# Side chains at the interface of a glutathione S-transferase minibinder

Our target is a glutathione S-transferase from Pseudomonadota.

Target sequence: MKLWHCKQARSLRAVWALEEMAIEYELETLPFPPRFMQPEYLEVNPLGTVPFLVDGDTTMTESIAICHYLAEKYHKDDFTLKPDHPEYGDYLNWLYHGDATLTFPQTIFLRYAMLESEENRQPKVADDYRKWYLKRLIRLNKHIVGREFLCGQRFTIADIAITYALFLGKMIGIDADYESQVKDYLDRMTSRPGFIQANGK

Starting minibinder: MSAELIAYLADFLELVADKLPDPGIAARTRELVQLARNAETRGDSQRYVVEGINFLEDSVEERSDFKESYLENFHHHTGKN

The predicted pose of the binder on its target:
Amino acid sequence: MKLWHCKQARSLRAVWALEEMAIEYELETLPFPPRFMQPEYLEVNPLGTVPFLVDGDTTMTESIAICHYLAEKYHKDDFTLKPDHPEYGDYLNWLYHGDATLTFPQTIFLRYAMLESEENRQPKVADDYRKWYLKRLIRLNKHIVGREFLCGQRFTIADIAITYALFLGKMIGIDADYESQVKDYLDRMTSRPGFIQANGK
Amino acid sequence: MSAELIAYLADFLELVADKLPDPGIAARTRELVQLARNAETRGDSQRYVVEGINFLEDSVEERSDFKESYLENFHHHTGKN
Repeated sequence: MKLWHCKQARSLRAVWALEEMAIEYELETLPFPPRFMQPEYLEVNPLGTVPFLVDGDTTMTESIAICHYLAEKYHKDDFTLKPDHPEYGDYLNWLYHGDATLTFPQTIFLRYAMLESEENRQPKVADDYRKWYLKRLIRLNKHIVGREFLCGQRFTIADIAITYALFLGKMIGIDADYESQVKDYLDRMTSRPGFIQANGK
Repeated sequence: MSAELIAYLADFLELVADKLPDPGIAARTRELVQLARNAETRGDSQRYVVEGINFLEDSVEERSDFKESYLENFHHHTGKN
């Protein structure tokens, strides 16, 4: 199978999953932004986005779905919870929470606090979305008290999904406002050998 | 921004400059990269890479998608592909 990746992009979730699960893969790290820098990539992925996974006839673009696909198809059951597990619903909820709830407000903050030209900055919008993001972390901070991992008393793809979202906050400078349990959780997850290997790719 | 993200954006600007057909735009972009890499503070380095991103957006024909393409690395945005 082959994965297309950009450094620091959400494709890091997929690379991290492959490293933790010890799955053999071919990796192509693209120059950013791939649509502009390497236009022949559009013949592979017409969206020009990362991640992009090809595994036989299967193609995938959603980073969290790729993690889930890899764990289920390659029988990496230690990285999932099954439907009969009592925490199965919480596990699914954390999986989808990573992109749907946690990354989006951070991209609004990044855009309007940092990337826009001075005349187009929106400091009130940026601050509101930073606060919105941090308020969403209150549930996570309470949940992880007395827990090493999010669910099932083991490392799962839910930890991969959530950790990347928290890591984005570190890259853009929001992590100073993380509560202590979230800070400790991020430090533990990003200290895993699989993360360190994946982040170096 | 972290030092790692600033370095990533500086590397990105340099790679873009290498593909630009206009030598004036390429030269200015490379100048901003050098200013960012040689800046005395992280805040100044960040300011130079952000200036470079906005300079490219204003100068390159596909400028309207430039910042959106960067944000798509972190989250899918429906309005810009």

Every structure and every change in binding here comes from computation, and none has been measured.

## The flanking helices

We begin in the binder's first helix, with isoleucine in place of Val16, which rests against the target's Phe36 and Met37. If this replacement goes ahead, the mutant is predicted to match our current lead, the starting design. Isoleucine keeps Phe36 but loses Met37, so the extra carbon seems to buy nothing. Valine stays.

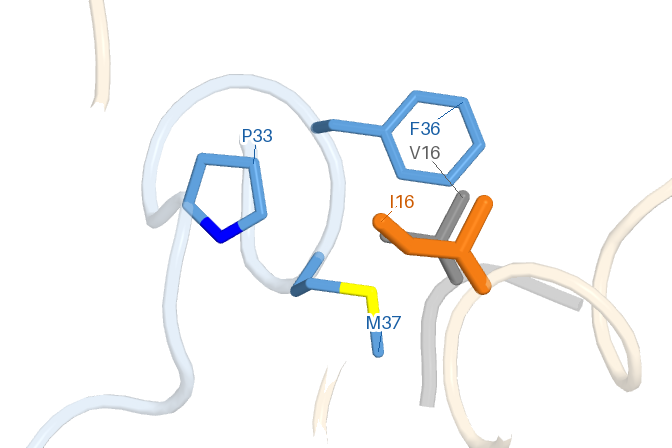
Isoleucine (orange) in place of Val16 (gray), with the target's Pro33, Phe36 and Met37 in blue. Only one of the repeated predictions is pictured each time, with dashes for its possible hydrogen bonds; the text counts only contacts that most of the models share.

In the third helix, we try isoleucine in place of Gln46, which only grazes the target's Met114. The predicted binding outcome, compared with the current lead, is a wash. Isoleucine finds no lasting contact, and we keep glutamine.

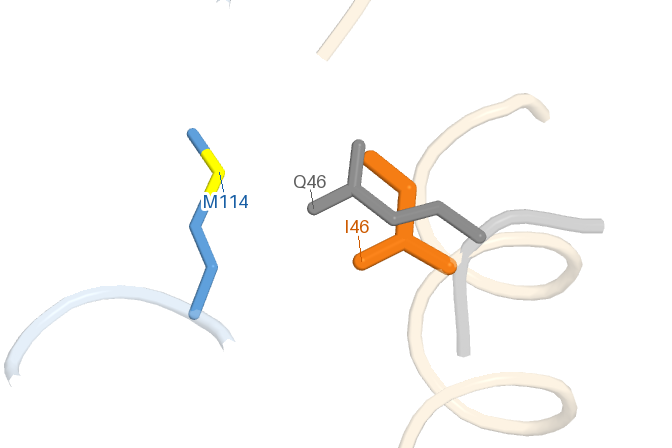
Isoleucine in place of Gln46, with the target's Met114.

## Around the target's Arg10 and Thr103

Now take phenylalanine in place of His75, in the fourth helix. The histidine lies against the target's Asp99 and Phe104 and hydrogen-bonds to Thr103. This mutant is a stronger predicted hit than the current lead, and we carry it forward.

The new ring sits among the target's Thr103, Gln106, Thr107, Leu110, Leu168 and Ile172, while its backbone hydrogen-bonds to Arg10. Nearby, the binder's Asn73 picks up the target's Val50. The likely explanation is that leucine and isoleucine make good company for a nonpolar ring, and covering them more than repays the lost histidine contacts.

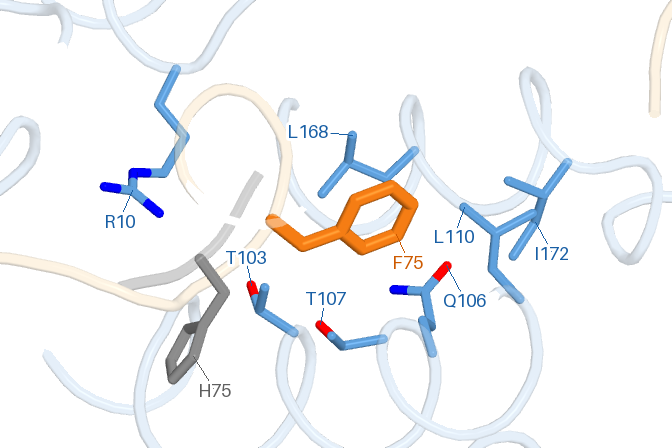
Phenylalanine in place of His75, with the target's Arg10, Thr103, Gln106, Thr107, Leu110, Leu168 and Ile172.

Next door comes glycine in place of His76, a loop residue that just brushes the target's Arg10, Asp99, Thr103 and Thr107. With this replacement, the current lead is predicted to be outperformed by a wide margin, so the glycine stays in.

Glycine itself hardly meets the target, skimming only Arg10. But its neighbours gain: the binder's Phe74 settles against the target's Leu168, and the backbone of Phe75 hydrogen-bonds to the target's Thr103. Although the binder's Glu72 loses a backbone hydrogen bond, less bulk and a more permissive backbone plausibly let both rings seat better.

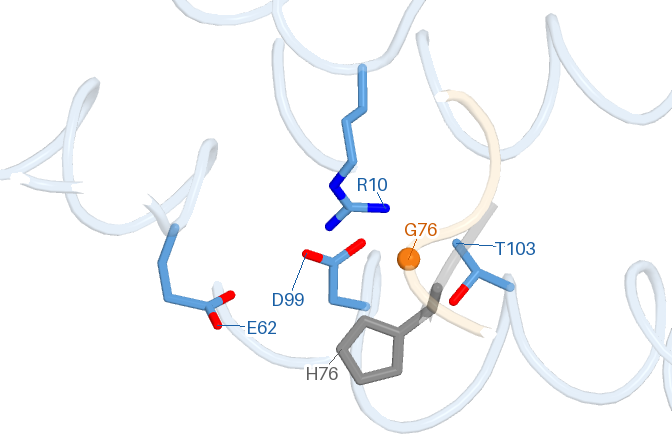
Glycine in place of His76, with the target's Arg10, Glu62, Asp99 and Thr103.

## The nonpolar patches at the target's Phe32 and Met114

Back in the first helix, consider alanine in place of Phe12, whose ring lies on the target's Phe32 and Pro33. Set against the current lead, the computed outcome is a gain, and we adopt it.

Alanine touches only Phe32, but the binder's Phe66 and Ser69 now reach that target ring too, while Asn73 leaves it and Phe66 gives up the target's Phe36. Perhaps the large side chain is in the way of the fourth helix, and trimming it allows a better fit.

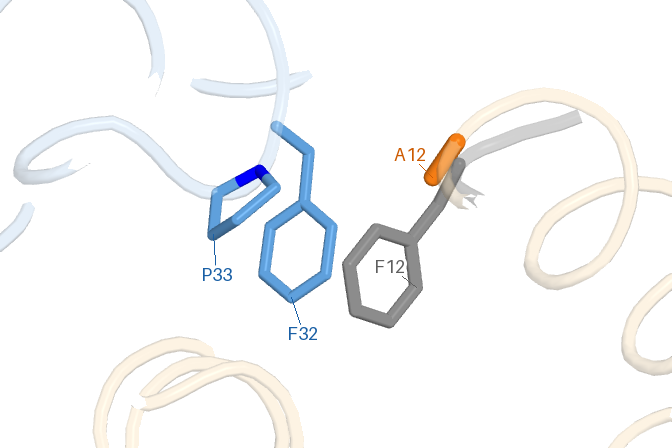
Alanine in place of Phe12, with the target's Phe32 and Pro33.

At the binder's amino terminus, we put phenylalanine in place of Met1. The methionine touches the target's Met114 and Leu115, and shares a backbone hydrogen bond with Ile172. This mutant is a weaker predicted hit than the current lead, so methionine remains. The ring keeps Met114 and the hydrogen bond but trades Leu115 for Leu110. A flexible chain may follow this surface better than a rigid ring.

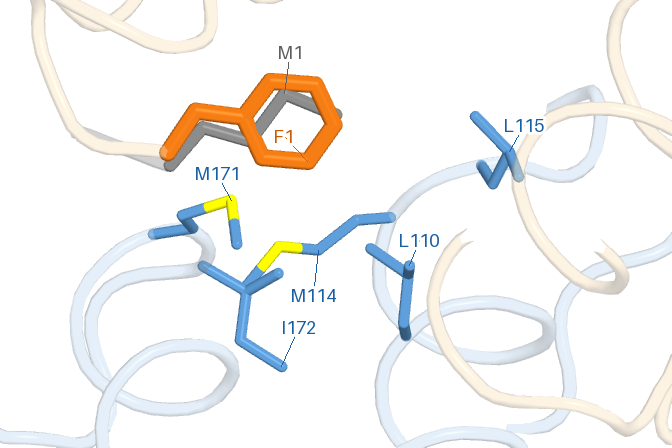
Phenylalanine in place of Met1, with the target's Leu110, Met114, Leu115, Met171 and Ile172.

What about leucine in place of Arg63, a loop residue with no stable hold on the target? If we make this replacement, we expect the current lead to be outperformed as a binder, and so the mutant takes over. Leucine rests on the target's Phe36, as the binder's Glu62 now does too. A few contacts drop away elsewhere, but giving that aromatic ring a nonpolar partner probably outweighs them. The binder's Lys80 also stops crowding the target's like-charged Arg111, which may help.

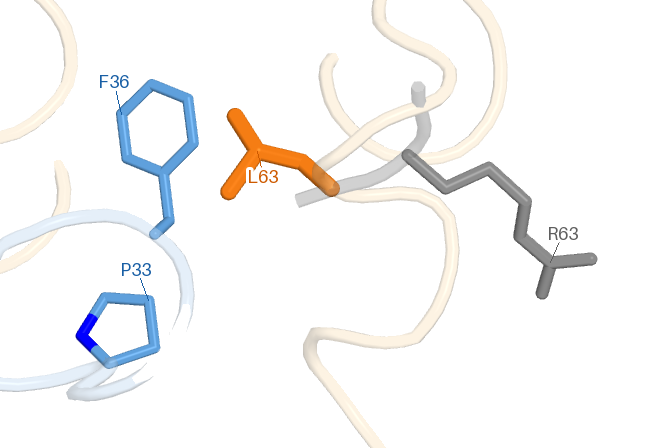
Leucine in place of Arg63, with the target's Pro33 and Phe36.

## Along the fourth helix

Here we try tyrosine in place of Phe66, which leans on the target's Phe32 and Pro33. In predicted binding, the comparison with the current lead is a wash. Tyrosine keeps both partners and its hydroxyl apparently finds no use, so we stay with phenylalanine.

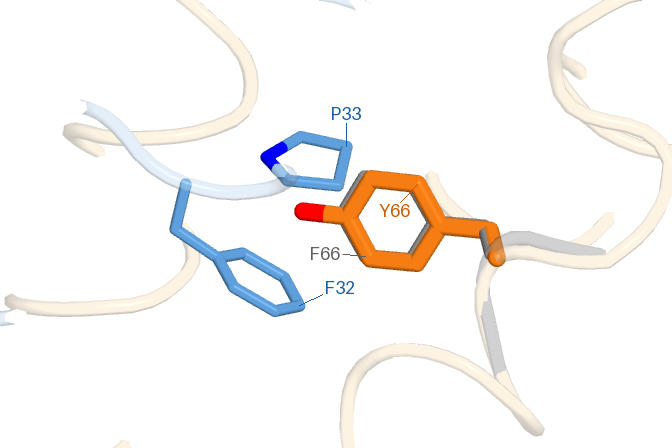
Tyrosine in place of Phe66, with the target's Phe32 and Pro33.

One turn along comes aspartate in place of Ser69, which touches the target's Phe32. The mutant is modelled as a hit comparable to the current lead. Aspartate keeps Phe32, adds Pro33 and forms a salt bridge with the target's Arg35. That sounds like progress, but the cost of stripping water from the charges may cancel the benefit. Serine is retained.

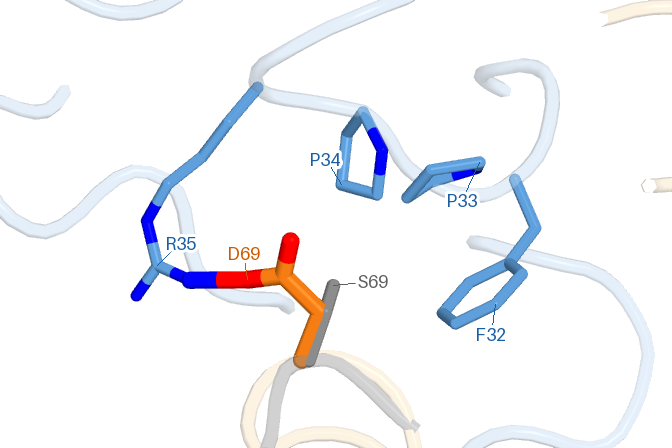
Aspartate in place of Ser69, with the target's Phe32, Pro33, Pro34 and Arg35.

Now we reverse a charge, with glutamate in place of Lys67, which lies along the target's Leu115 and Glu116. If this goes ahead, the current lead is predicted to be the better binder, so we keep lysine.

Glutamate holds on to Leu115 and makes a salt bridge with the target's Arg111, but it also puts a negative charge beside Glu116. Meanwhile, the binder's Lys80 comes close to Arg111, and its Asn54 loses a hydrogen bond to the backbone of Leu115. Together, these costs likely exceed what the bridge brings.

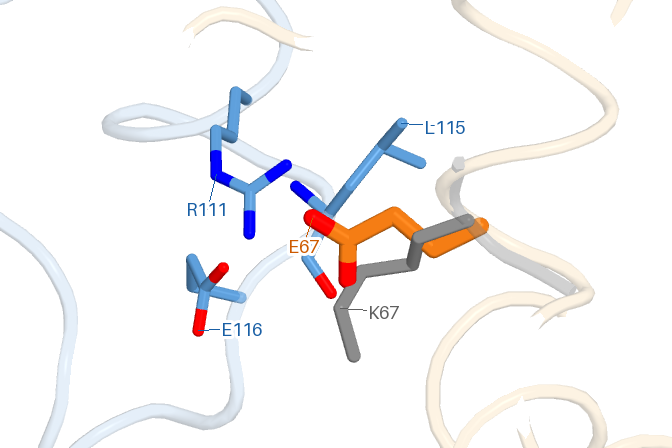
Glutamate in place of Lys67, with the target's Arg111, Leu115 and Glu116.

## Beside the target's Met37 and Met114

In the first helix, we put arginine in place of Lys19, which contacts the target's Phe36 and Met37. Relative to the current lead, the predicted outcome is neither gain nor loss. Arginine keeps both contacts and adds a hydrogen bond to the backbone of Met37, which water may satisfy just as well. Lysine stays.

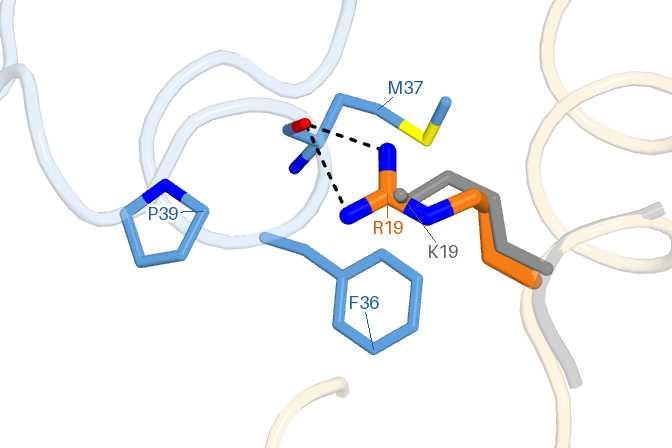
Arginine in place of Lys19, with the target's Phe36, Met37 and Pro39.

We return to the third helix for valine in place of Gln46, which by now rests against the target's Met114. This mutant is a predicted hit on a par with the current lead, and we leave it aside. Like isoleucine, valine makes no persistent contact, suggesting that little depends on this position.

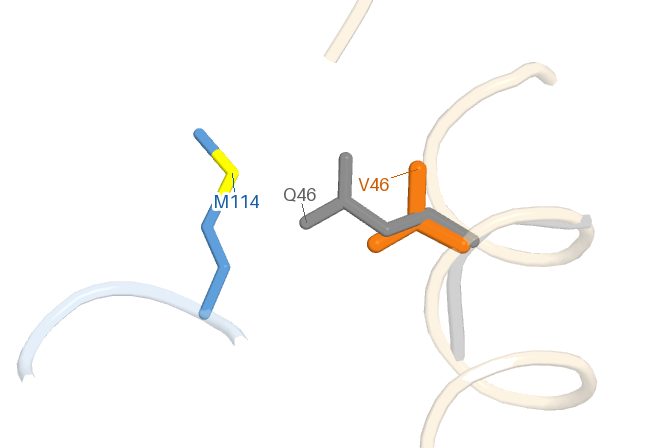
Valine in place of Gln46, with the target's Met114.

## Across the hydrophobic face

Take phenylalanine in place of Tyr70, whose ring touches the target's Phe32 and Leu110. With this replacement, we expect the current lead to be matched. Both contacts survive, so the ring seems to matter more than the hydroxyl. We continue with tyrosine.

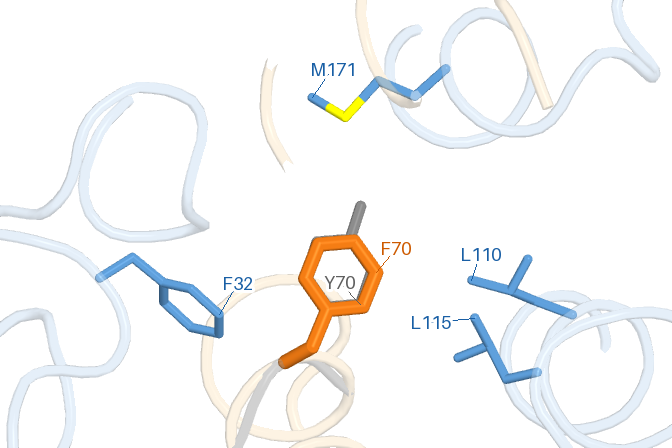
Phenylalanine in place of Tyr70, with the target's Phe32, Leu110, Leu115 and Met171.

Then there is leucine in place of Ile53, a third-helix residue that only skims the target's Leu115. Against the current lead, the computed binding outcome is a draw. Leucine's contact is just as faint, which probably explains the indifference, and isoleucine remains.

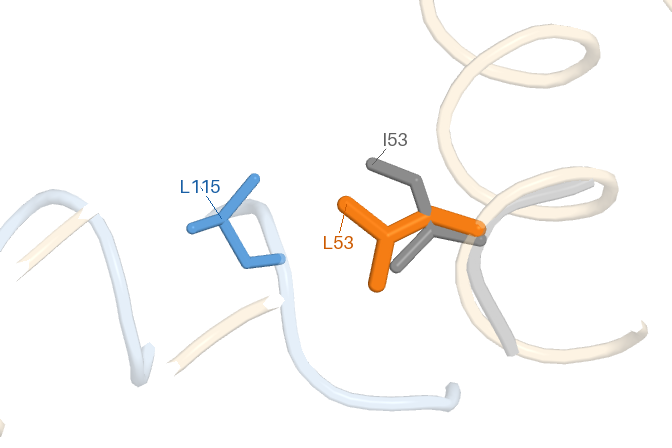
Leucine in place of Ile53, with the target's Leu115.

In the first helix, we try phenylalanine in place of Leu5, which nestles against the target's Met171 and Ile172. The prediction is a weaker hit than the current lead, so we keep leucine. The ring retains only Met171, and farther away the binder's Val16 and Ser69 lose the target's Pro33 and Phe32, respectively. The added bulk may nudge the binder out of position.

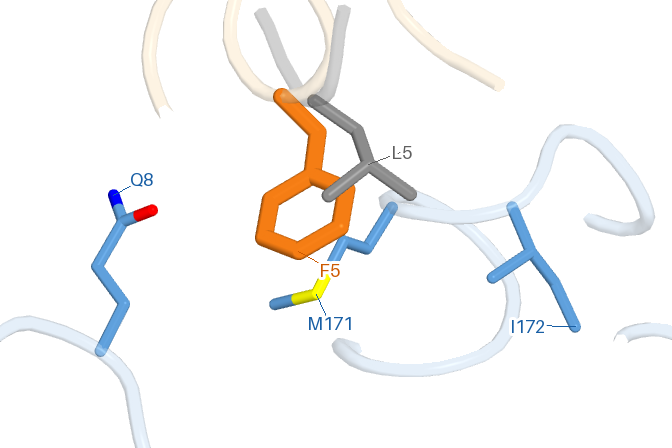
Phenylalanine in place of Leu5, with the target's Gln8, Met171 and Ile172.

In the loop after that helix comes isoleucine in place of Leu20, which has only glancing contact with the target's Phe36. If this replacement goes ahead, predicted binding stays level with the current lead. Isoleucine is equally marginal there, so moving the branch apparently changes little, and leucine stays.

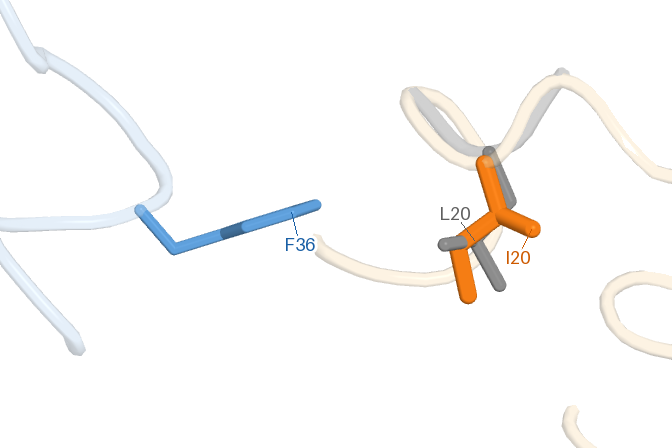
Isoleucine in place of Leu20, with the target's Phe36.

## The interface as a whole

The best design of the series has phenylalanine in place of His75, glycine in place of His76, alanine in place of Phe12 and leucine in place of Arg63. It is predicted to bind far better than the start, and its interface is modelled with confidence.

Its sequence: MSAELIAYLADALELVADKLPDPGIAARTRELVQLARNAETRGDSQRYVVEGINFLEDSVEELSDFKESYLENFFGHTGKN

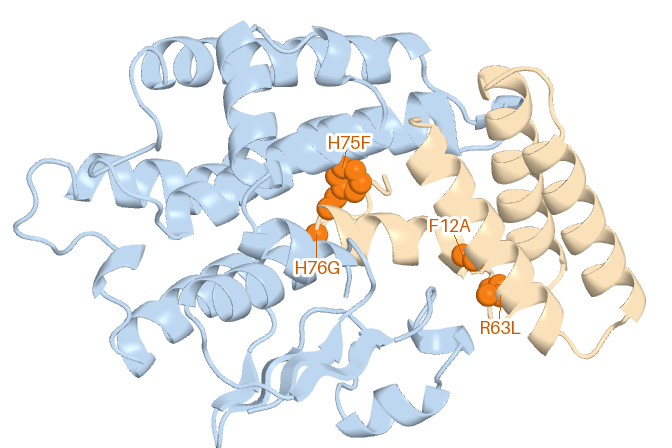
The whole complex, with the target pale blue, the binder pale orange and the side chains that differ from the start as orange spheres.

So what does this target want? The predictions favor a nonpolar face on the binder's fourth helix, where Phe66, Tyr70, Leu71, Phe74 and Phe75 together cover the target's Phe32, Leu110, Leu115, Leu168 and Ile172. They prefer phenylalanine to histidine at binder position 75, and accept either phenylalanine or tyrosine at 66 and 70. They also favor small residues near those rings, glycine at 76 above all and alanine at 12, along with leucine at 63 for the target's Phe36.

Around that core, the binder's Asp65 and Glu72 pair with the target's Arg35, and its Glu68 with the target's Arg111, though no mutant tests those bridges. The replacements at binder positions 16, 19, 20, 46, 53 and 69 make little predicted difference, even when they add a polar bond.

The predictions advise against phenylalanine at binder positions 1 and 5, where methionine and leucine do better, and against glutamate at 67, where they favor lysine beside the target's Glu116.